Improving a nanobody against a DUF3284 domain-containing protein, one variant at a time

The target is a DUF3284 domain-containing protein from Enterococcus cecorum, and the binder is a nanobody.

Target sequence: MKVTRTIPVTSDEFYDCIENEVMQHAQSKKIHSGLTYNILNKKSGINTTIHIIEYTRHQCYSFTFSSLSENITISYHTEETEDGLKIKMEQIIDGYETKKMNKIFKWFSDGVYLGRMTDTIFEMQKKIEKQRKVV

Starting nanobody: QVQLVESGGGLVQAGGSLRLSCAASGYTYTIYKMGWFRQAPGKEREGVAAMDIGDGFALYADSVKGRFTISRDKGKNTVYLQMDSLKPEDTATYYCAATLNDKNMWTAQHWGQGTQVTVSS

Every structure and every outcome below is computed, and no experiment stands behind any of them. Residues are numbered sequentially along each chain as shown, not by an antibody scheme.

The first variant makes three edits near the end of CDR3: T107->Y/A108->N/Q109->I. It is expected to enhance affinity, so all three are carried forward. In the starting design, T107 packs against target G115 and R116 and hydrogen-bonds to D119. Y107 gives up that hydrogen bond and packs on R116 and D119, while its backbone still bonds to R116. A108 has almost no contact, whereas N108 hydrogen-bonds to R116. I109 covers the same two target residues as Q109 did, F108 and V112, and a greasy side chain probably suits them better than a polar one. The binder's K33, in CDR1, loses its hydrogen bond to the backbone of target W107. The three edits arrive together, so none can take the credit alone.

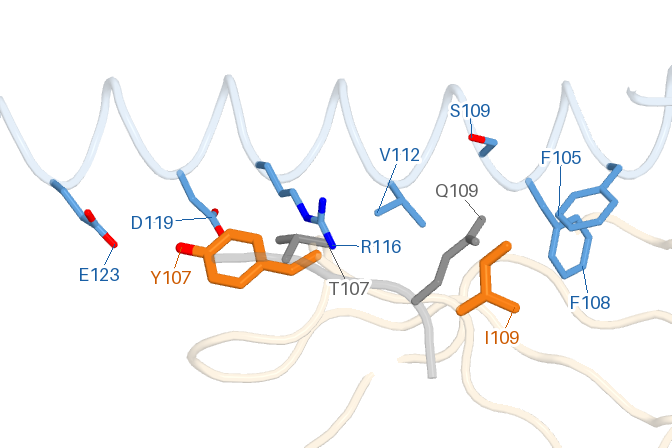
Close-up of T107->Y and Q109->I beside target F108, V112, R116 and D119, with the old side chains in gray, the new ones in orange and the target's residues in blue. These views use one predicted model apiece and draw its polar contacts as dashes; a bond that most other predictions lack is treated as absent in the text.

The second variant stays in CDR3 with T99->L/Y107->S. Predicted affinity increases again, and both edits join the working design. T99 sits against target F108 and V112; L99 touches both and adds G111. This is a hydrophobic patch, so leucine's larger, oilier side chain is a likely help. S107 swaps the tyrosine's packing for a lighter touch on G115, a hydrogen bond to D119, and backbone hydrogen bonds to R116 and D119. Elsewhere, K33 regains its bond to the backbone of W107. Which edit matters more is not separated here.

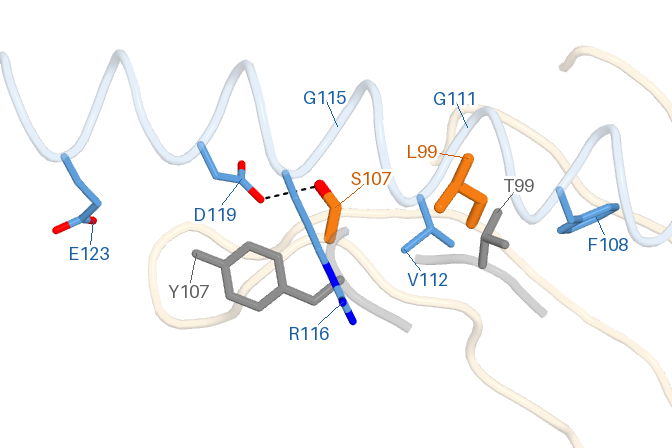
Close-up of Y107->S and T99->L, with target F108, G111, V112, R116 and D119 drawn.

Next come one edit in CDR1 and two in CDR2: G35->T/D52->R/L59->I. This variant is expected to reduce affinity sharply, and the working design stays as it was. In that design G35 just grazes target F108, while D52 and L59 both pack on W107. With the edits in place the model finds no placement it trusts, so there are no new contacts to compare. One plausible strain is size: arginine is much longer than the aspartate it replaces beside W107.

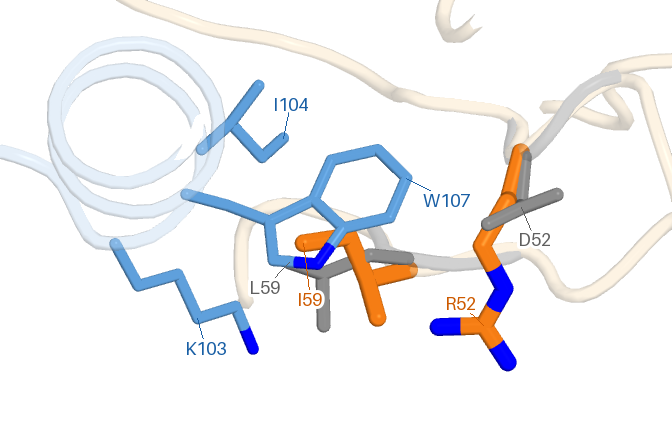
Close-up of L59->I and D52->R, with the variant laid onto the earlier design's pose near target K103, I104 and W107.

The fourth variant pairs two aromatic edits in CDR2 with one in CDR3: F57->W/L59->F/S107->N. Predicted affinity is essentially unchanged, and the edits are not kept. F57 packs on target W107, but W57 holds no lasting contact. F59 does the reverse, keeping W107 and reaching K103 and I104 as well. N107 retains the backbone hydrogen bond to R116 but loses the packing on G115 and both hydrogen bonds to D119. The binder's N101 also lets go of D119. Gains and losses may simply offset each other, which suggests that phenylalanine at 59 is at least tolerable in this company.

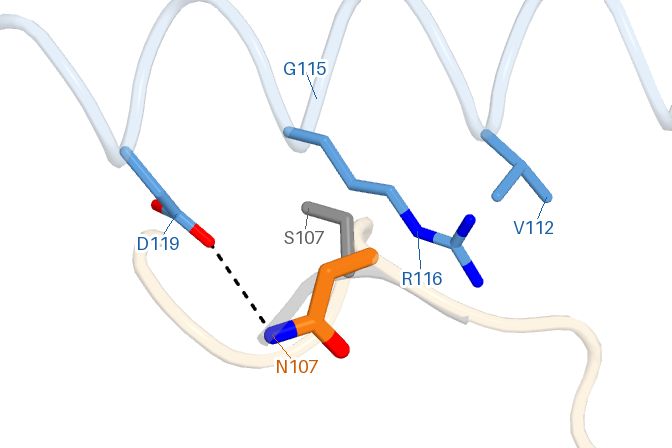
Close-up of S107->N, with target V112, G115, R116 and D119 drawn.

G35->I/N108->V/I109->W touches CDR1 and CDR3 together. Predicted affinity decreases by a large margin, and none of it is carried forward. Before the edits, I109 packs on target F108 and V112, N108 lightly meets V112 and R116, and G35 sits close to F108. Afterwards the predicted complex is too uncertain to read. Glycine has no side chain at all, so isoleucine at 35 may bring unwelcome bulk, though the other two edits could be equally to blame.

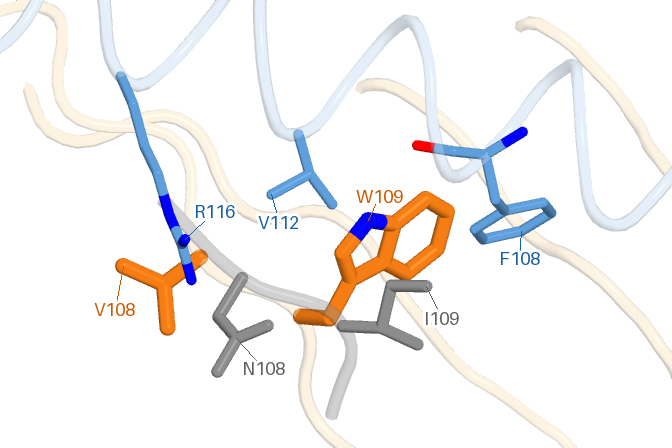
Close-up of I109->W and N108->V, with the variant laid onto the earlier design's pose near target F108, V112 and R116.

The sixth variant is L59->Y/K103->H/N108->A. It too is expected to reduce affinity greatly, leaving the working design in place. L59 packs on target W107 and N108 lightly touches V112 and R116, while the binder's own K103, in CDR3, has no stable contact with the target. None of the new residues can be placed reliably. The contacts offer no clear reason for so large a drop.

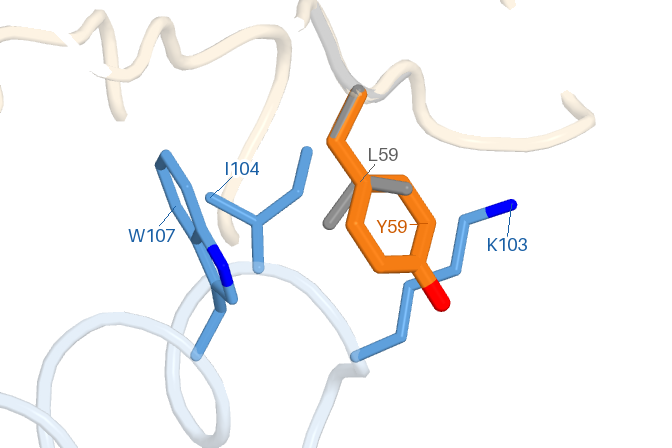
Close-up of L59->Y, with the variant laid onto the earlier design's pose near target K103, I104 and W107.

Now three CDR3 positions change: L99->K/K103->T/S107->N. Predicted affinity falls steeply, and the edits are dropped. L99 is the residue lying on target F108, G111 and V112, and replacing it with lysine puts a positive charge where the surroundings are mostly hydrophobic. That is a reasonable suspect, since N107 was tolerated in an earlier combination and the binder's K103 makes no steady contact to lose. Still, the model offers no dependable pose, and no variant tests K99 alone.

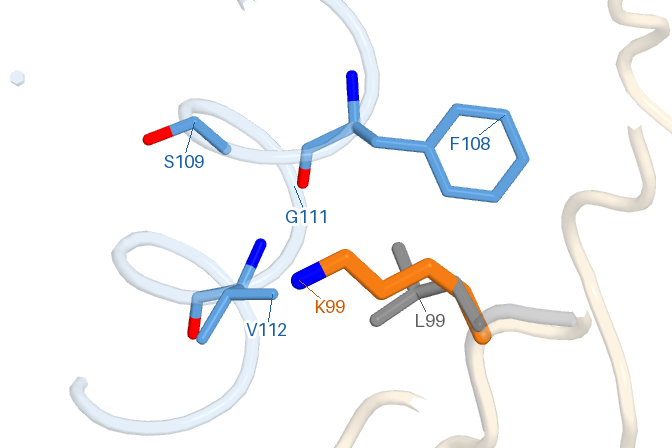
Close-up of L99->K, with the variant laid onto the earlier design's pose near target F108, G111 and V112.

A50->L/L59->F enlarges two neighbors in the CDR2 part of the interface. The variant is expected to reduce affinity strongly, so the working design keeps A50 and L59. The small A50 packs on target W107 and F108, and L59 on W107. Once both are changed, the binding arrangement can no longer be predicted with confidence. Because F59 was accepted in the fourth variant, suspicion leans toward leucine at 50 being too large beside two aromatic residues, but the pairing itself may be the problem.

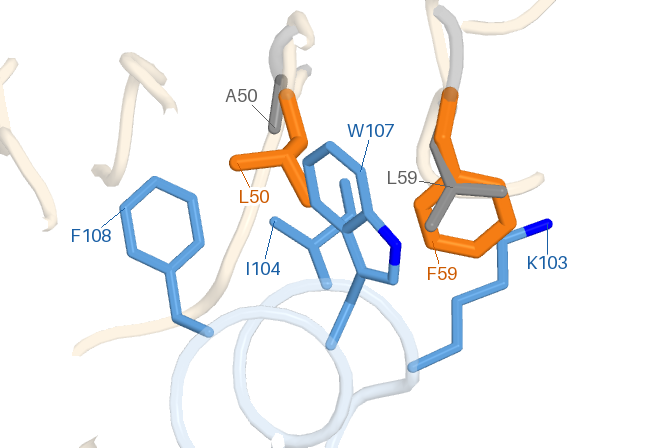
Close-up of A50->L and L59->F, with the variant laid onto the earlier design's pose near target I104, W107 and F108.

The ninth variant keeps the same edit at 59 and changes a different partner: D52->L/L59->F. Here again predicted affinity drops far below that of the working design, which stands. D52 and L59 both pack on target W107, and neither replacement can be positioned reliably. Leucine is bulkier than aspartate and carries no charge, and either difference might count against it. As before, F59 is not cleared in this particular pairing.

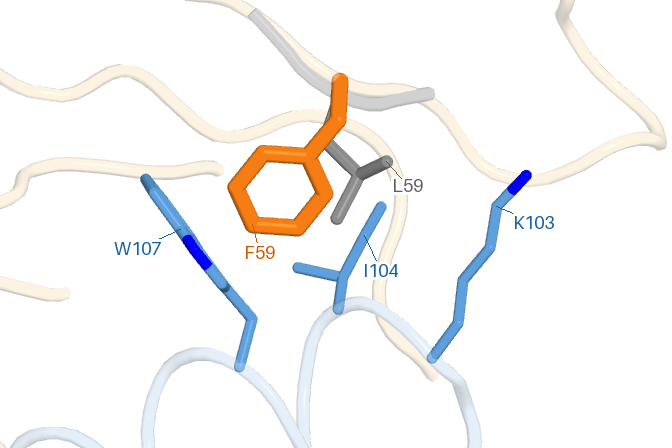
Close-up of L59->F, with the variant laid onto the earlier design's pose near target K103, I104 and W107.

G35->L/A97->W/I109->L spreads its edits over CDR1 and CDR3. The outcome is a large predicted loss of affinity, and nothing is carried forward. A97 is a small residue packing on target F108, I109 covers F108 and V112, and G35 lies next to F108. All three therefore gather around one target side chain, and the variant has no trustworthy pose there. Added bulk from tryptophan at 97 and leucine at 35 is the likeliest strain; I109->L barely changes size or polarity, though its own effect is not isolated.

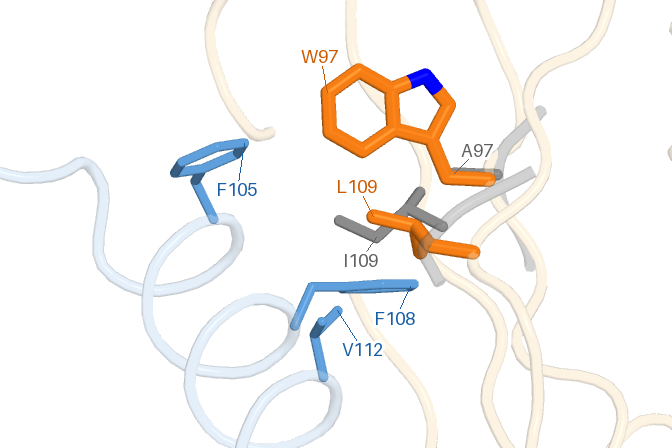
Close-up of I109->L and A97->W, with the variant laid onto the earlier design's pose near target F105, F108 and V112.

The next variant is D52->N/N108->K. It is expected to reduce affinity, by a clear but less drastic amount, and both edits are left out. N52 is about the same size as D52 and still packs on target W107. K108 keeps only a faint touch on V112 and no longer meets R116, perhaps because two positive charges repel. Around them, N101 loses its hydrogen bond to D119, the binder's W106 shifts from D119 toward G115, and F37 no longer packs on I104.

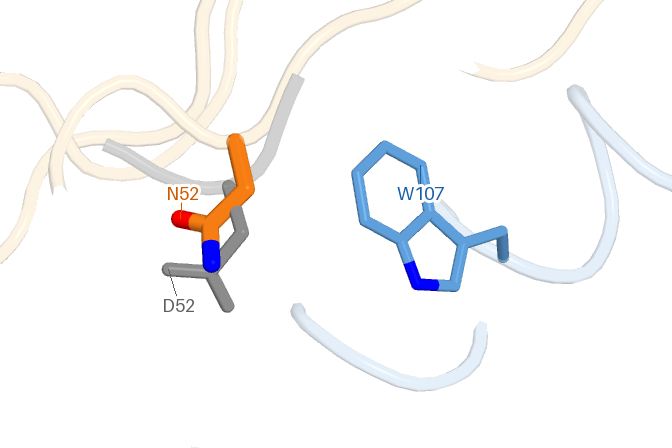
Close-up of D52->N, with target W107 drawn.

Y29->S/W106->G/S107->Y follows, with one edit in CDR1 and two in CDR3. Predicted affinity increases, and all three edits enter the working design. Position 29 has no stable target contact before or after. W106 packs on target R116, D119, T120 and E123, and G106 abandons all of that. Beside it, Y107 now packs on V112, G115, R116 and D119 and keeps the backbone hydrogen bond to R116, though the serine's bonds to D119 are gone. The broad tyrosine ring probably makes up for much of the lost tryptophan surface. The contacts do not fully explain the gain, because K33 also loses its bond to the W107 backbone and A97 its packing on F108.

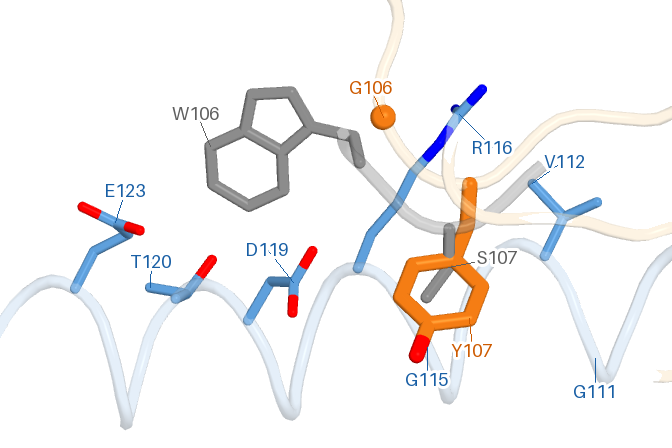
Close-up of S107->Y and W106->G, with target V112, G115, R116, D119, T120 and E123 drawn.

With Y107 now in the working design, the thirteenth variant tries L99->P/N108->K. Predicted affinity decreases greatly, and neither edit is kept. L99 packs on target F108, G111 and V112, while P99 reaches F108 alone; proline's smaller side chain likely covers less of the patch. I109 also loses V112. K108 still only skims V112 and R116, and the binder's K65 ends up near the target's K103, a pairing of like charges. K33 does recover its hydrogen bond to the W107 backbone, but that does not rescue the prediction.

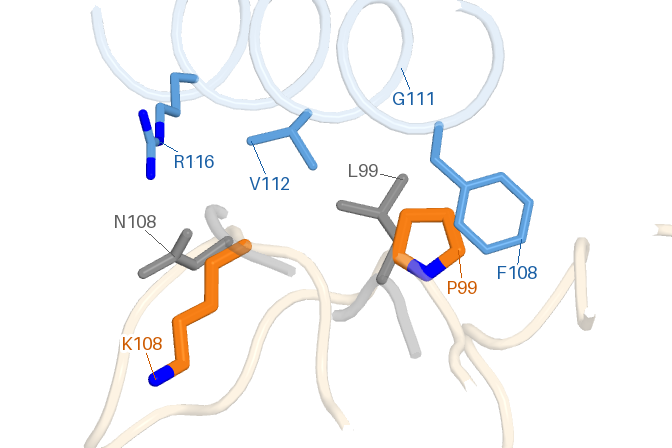
Close-up of L99->P and N108->K, with target F108, G111, V112 and R116 drawn.

D52->E/L99->W/Y107->K alters three contact residues at once. The variant is expected to reduce affinity by a wide margin, and the working design remains unchanged. D52 packs on target W107, L99 on the F108, G111 and V112 patch, and Y107 on V112, G115, R116 and D119. The model cannot settle on how the edited binder sits. Lysine at 107 would bring a positive charge toward R116, a plausible source of trouble, but the other two edits may contribute just as much.

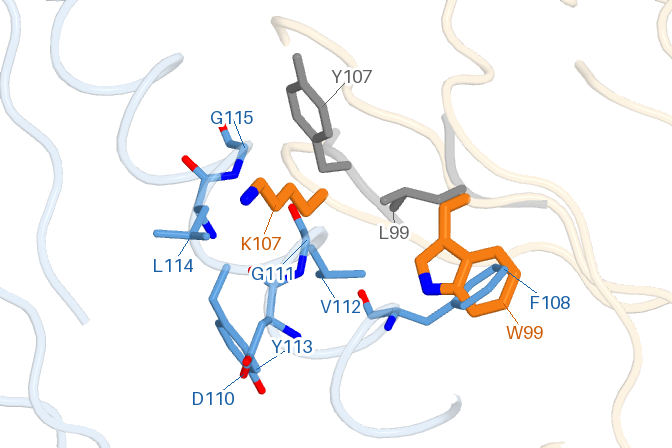
Close-up of Y107->K and L99->W, with the variant laid onto the earlier design's pose near target F108, G111, V112 and G115.

The next variant pairs K33->Y in CDR1 with Y107->E in CDR3. Predicted affinity drops heavily, and both edits are discarded. Y33 still packs on target W107 but loses F108. E107 loses every steady contact that Y107 had, and the whole binder shifts on the target. N101 gives up its hydrogen bond to D119, while L59 picks up I104. Glutamate might have been drawn to R116, but it also carries the same charge as nearby D119, which may be part of the difficulty.

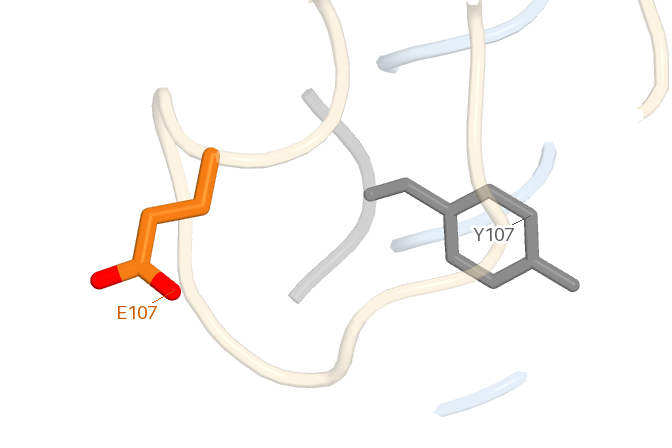
Close-up of Y107->E, with the old binder laid onto the new pose and no target residue near enough to be drawn.

K33->W/N108->E comes next. It is expected to reduce affinity severely, so K33 and N108 stay. K33 packs on target W107 and F108, and N108 grazes V112 and R116. Neither new residue can be placed with any assurance. Tryptophan is bulkier than lysine and lacks its charge, so it may not fit the same space; a negative charge at 108, facing R116, is evidently not enough to compensate.

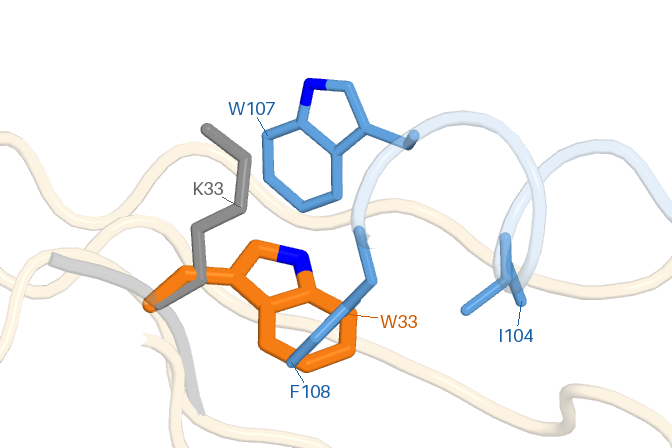
Close-up of K33->W, with the variant laid onto the earlier design's pose near target I104, W107 and F108.

G35->E/A98->Q replaces two very small residues. Predicted affinity decreases by a large amount, and the edits are not adopted. G35 and A98 both sit lightly against target F108. E35 instead packs on G111, Q98 has no lasting contact, and the binder takes up a different pose altogether. Larger, polar side chains beside F108 probably disturb the fit, although the two edits are not separated.

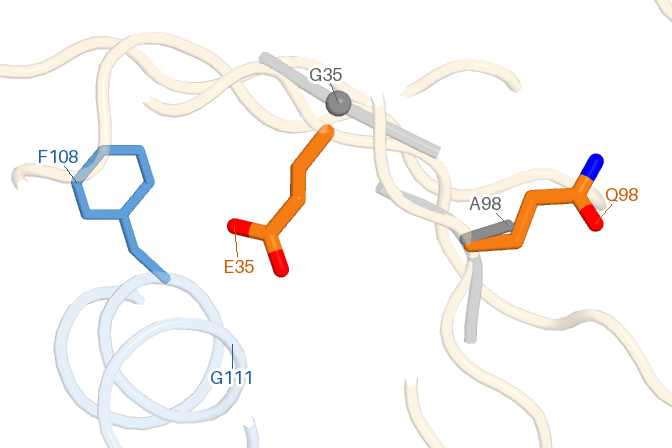
Close-up of G35->E and A98->Q, with the old binder laid onto the new pose near target F108 and G111.

The best design overall is therefore the variant that brought in S29, G106 and Y107, on top of L99, N108 and I109 from the earlier steps. Its predicted affinity is far higher than that of the starting nanobody.

Best design: QVQLVESGGGLVQAGGSLRLSCAASGYTSTIYKMGWFRQAPGKEREGVAAMDIGDGFALYADSVKGRFTISRDKGKNTVYLQMDSLKPEDTATYYCAALLNDKNMGYNIHWGQGTQVTVSS

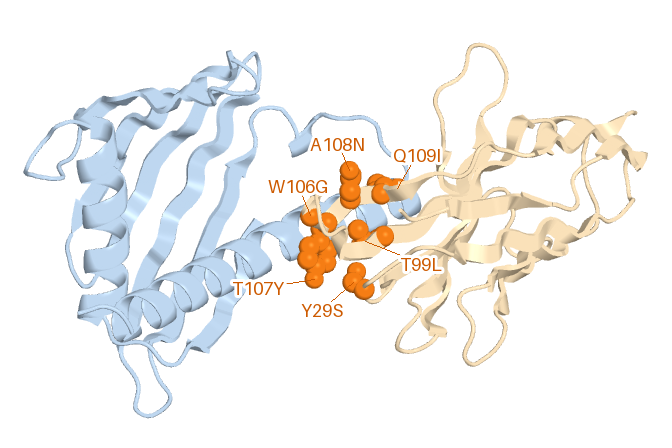
The whole complex, with the target in pale blue, the binder in pale orange and the side chains that differ from the start shown as orange spheres.

What does this target seem to want? The predictions favor a greasy CDR3 surface over target F108, G111 and V112, supplied by L99 and I109. At 99, lysine, proline and tryptophan all appear in variants that fare much worse, and so do tryptophan and leucine at 109, always alongside other edits. Position 107 faces R116 and D119. Tyrosine there belongs to the best design, serine and asparagine are workable in some settings, and the two charged choices, lysine and glutamate, both accompany large predicted losses.

Around target W107 and F108, the predictions favor leaving K33, A50, D52 and F57 alone. Larger residues at 50 and 52 go with steep declines, and even the similarly sized N52 appears in a weaker variant. L59 is the safest choice at its position, with phenylalanine acceptable in one combination only. G35 is best left as glycine, since all four replacements sit in variants with large predicted losses, and A97 and A98 are best kept small. N108 is worth keeping too, with lysine a doubtful choice so close to R116. Framework residues help as well: F37 packs on I104, F105 and F108, and D62 forms a salt bridge with the target's K103. Most of these edits were tested in company, so each lesson is a lead to check one residue at a time.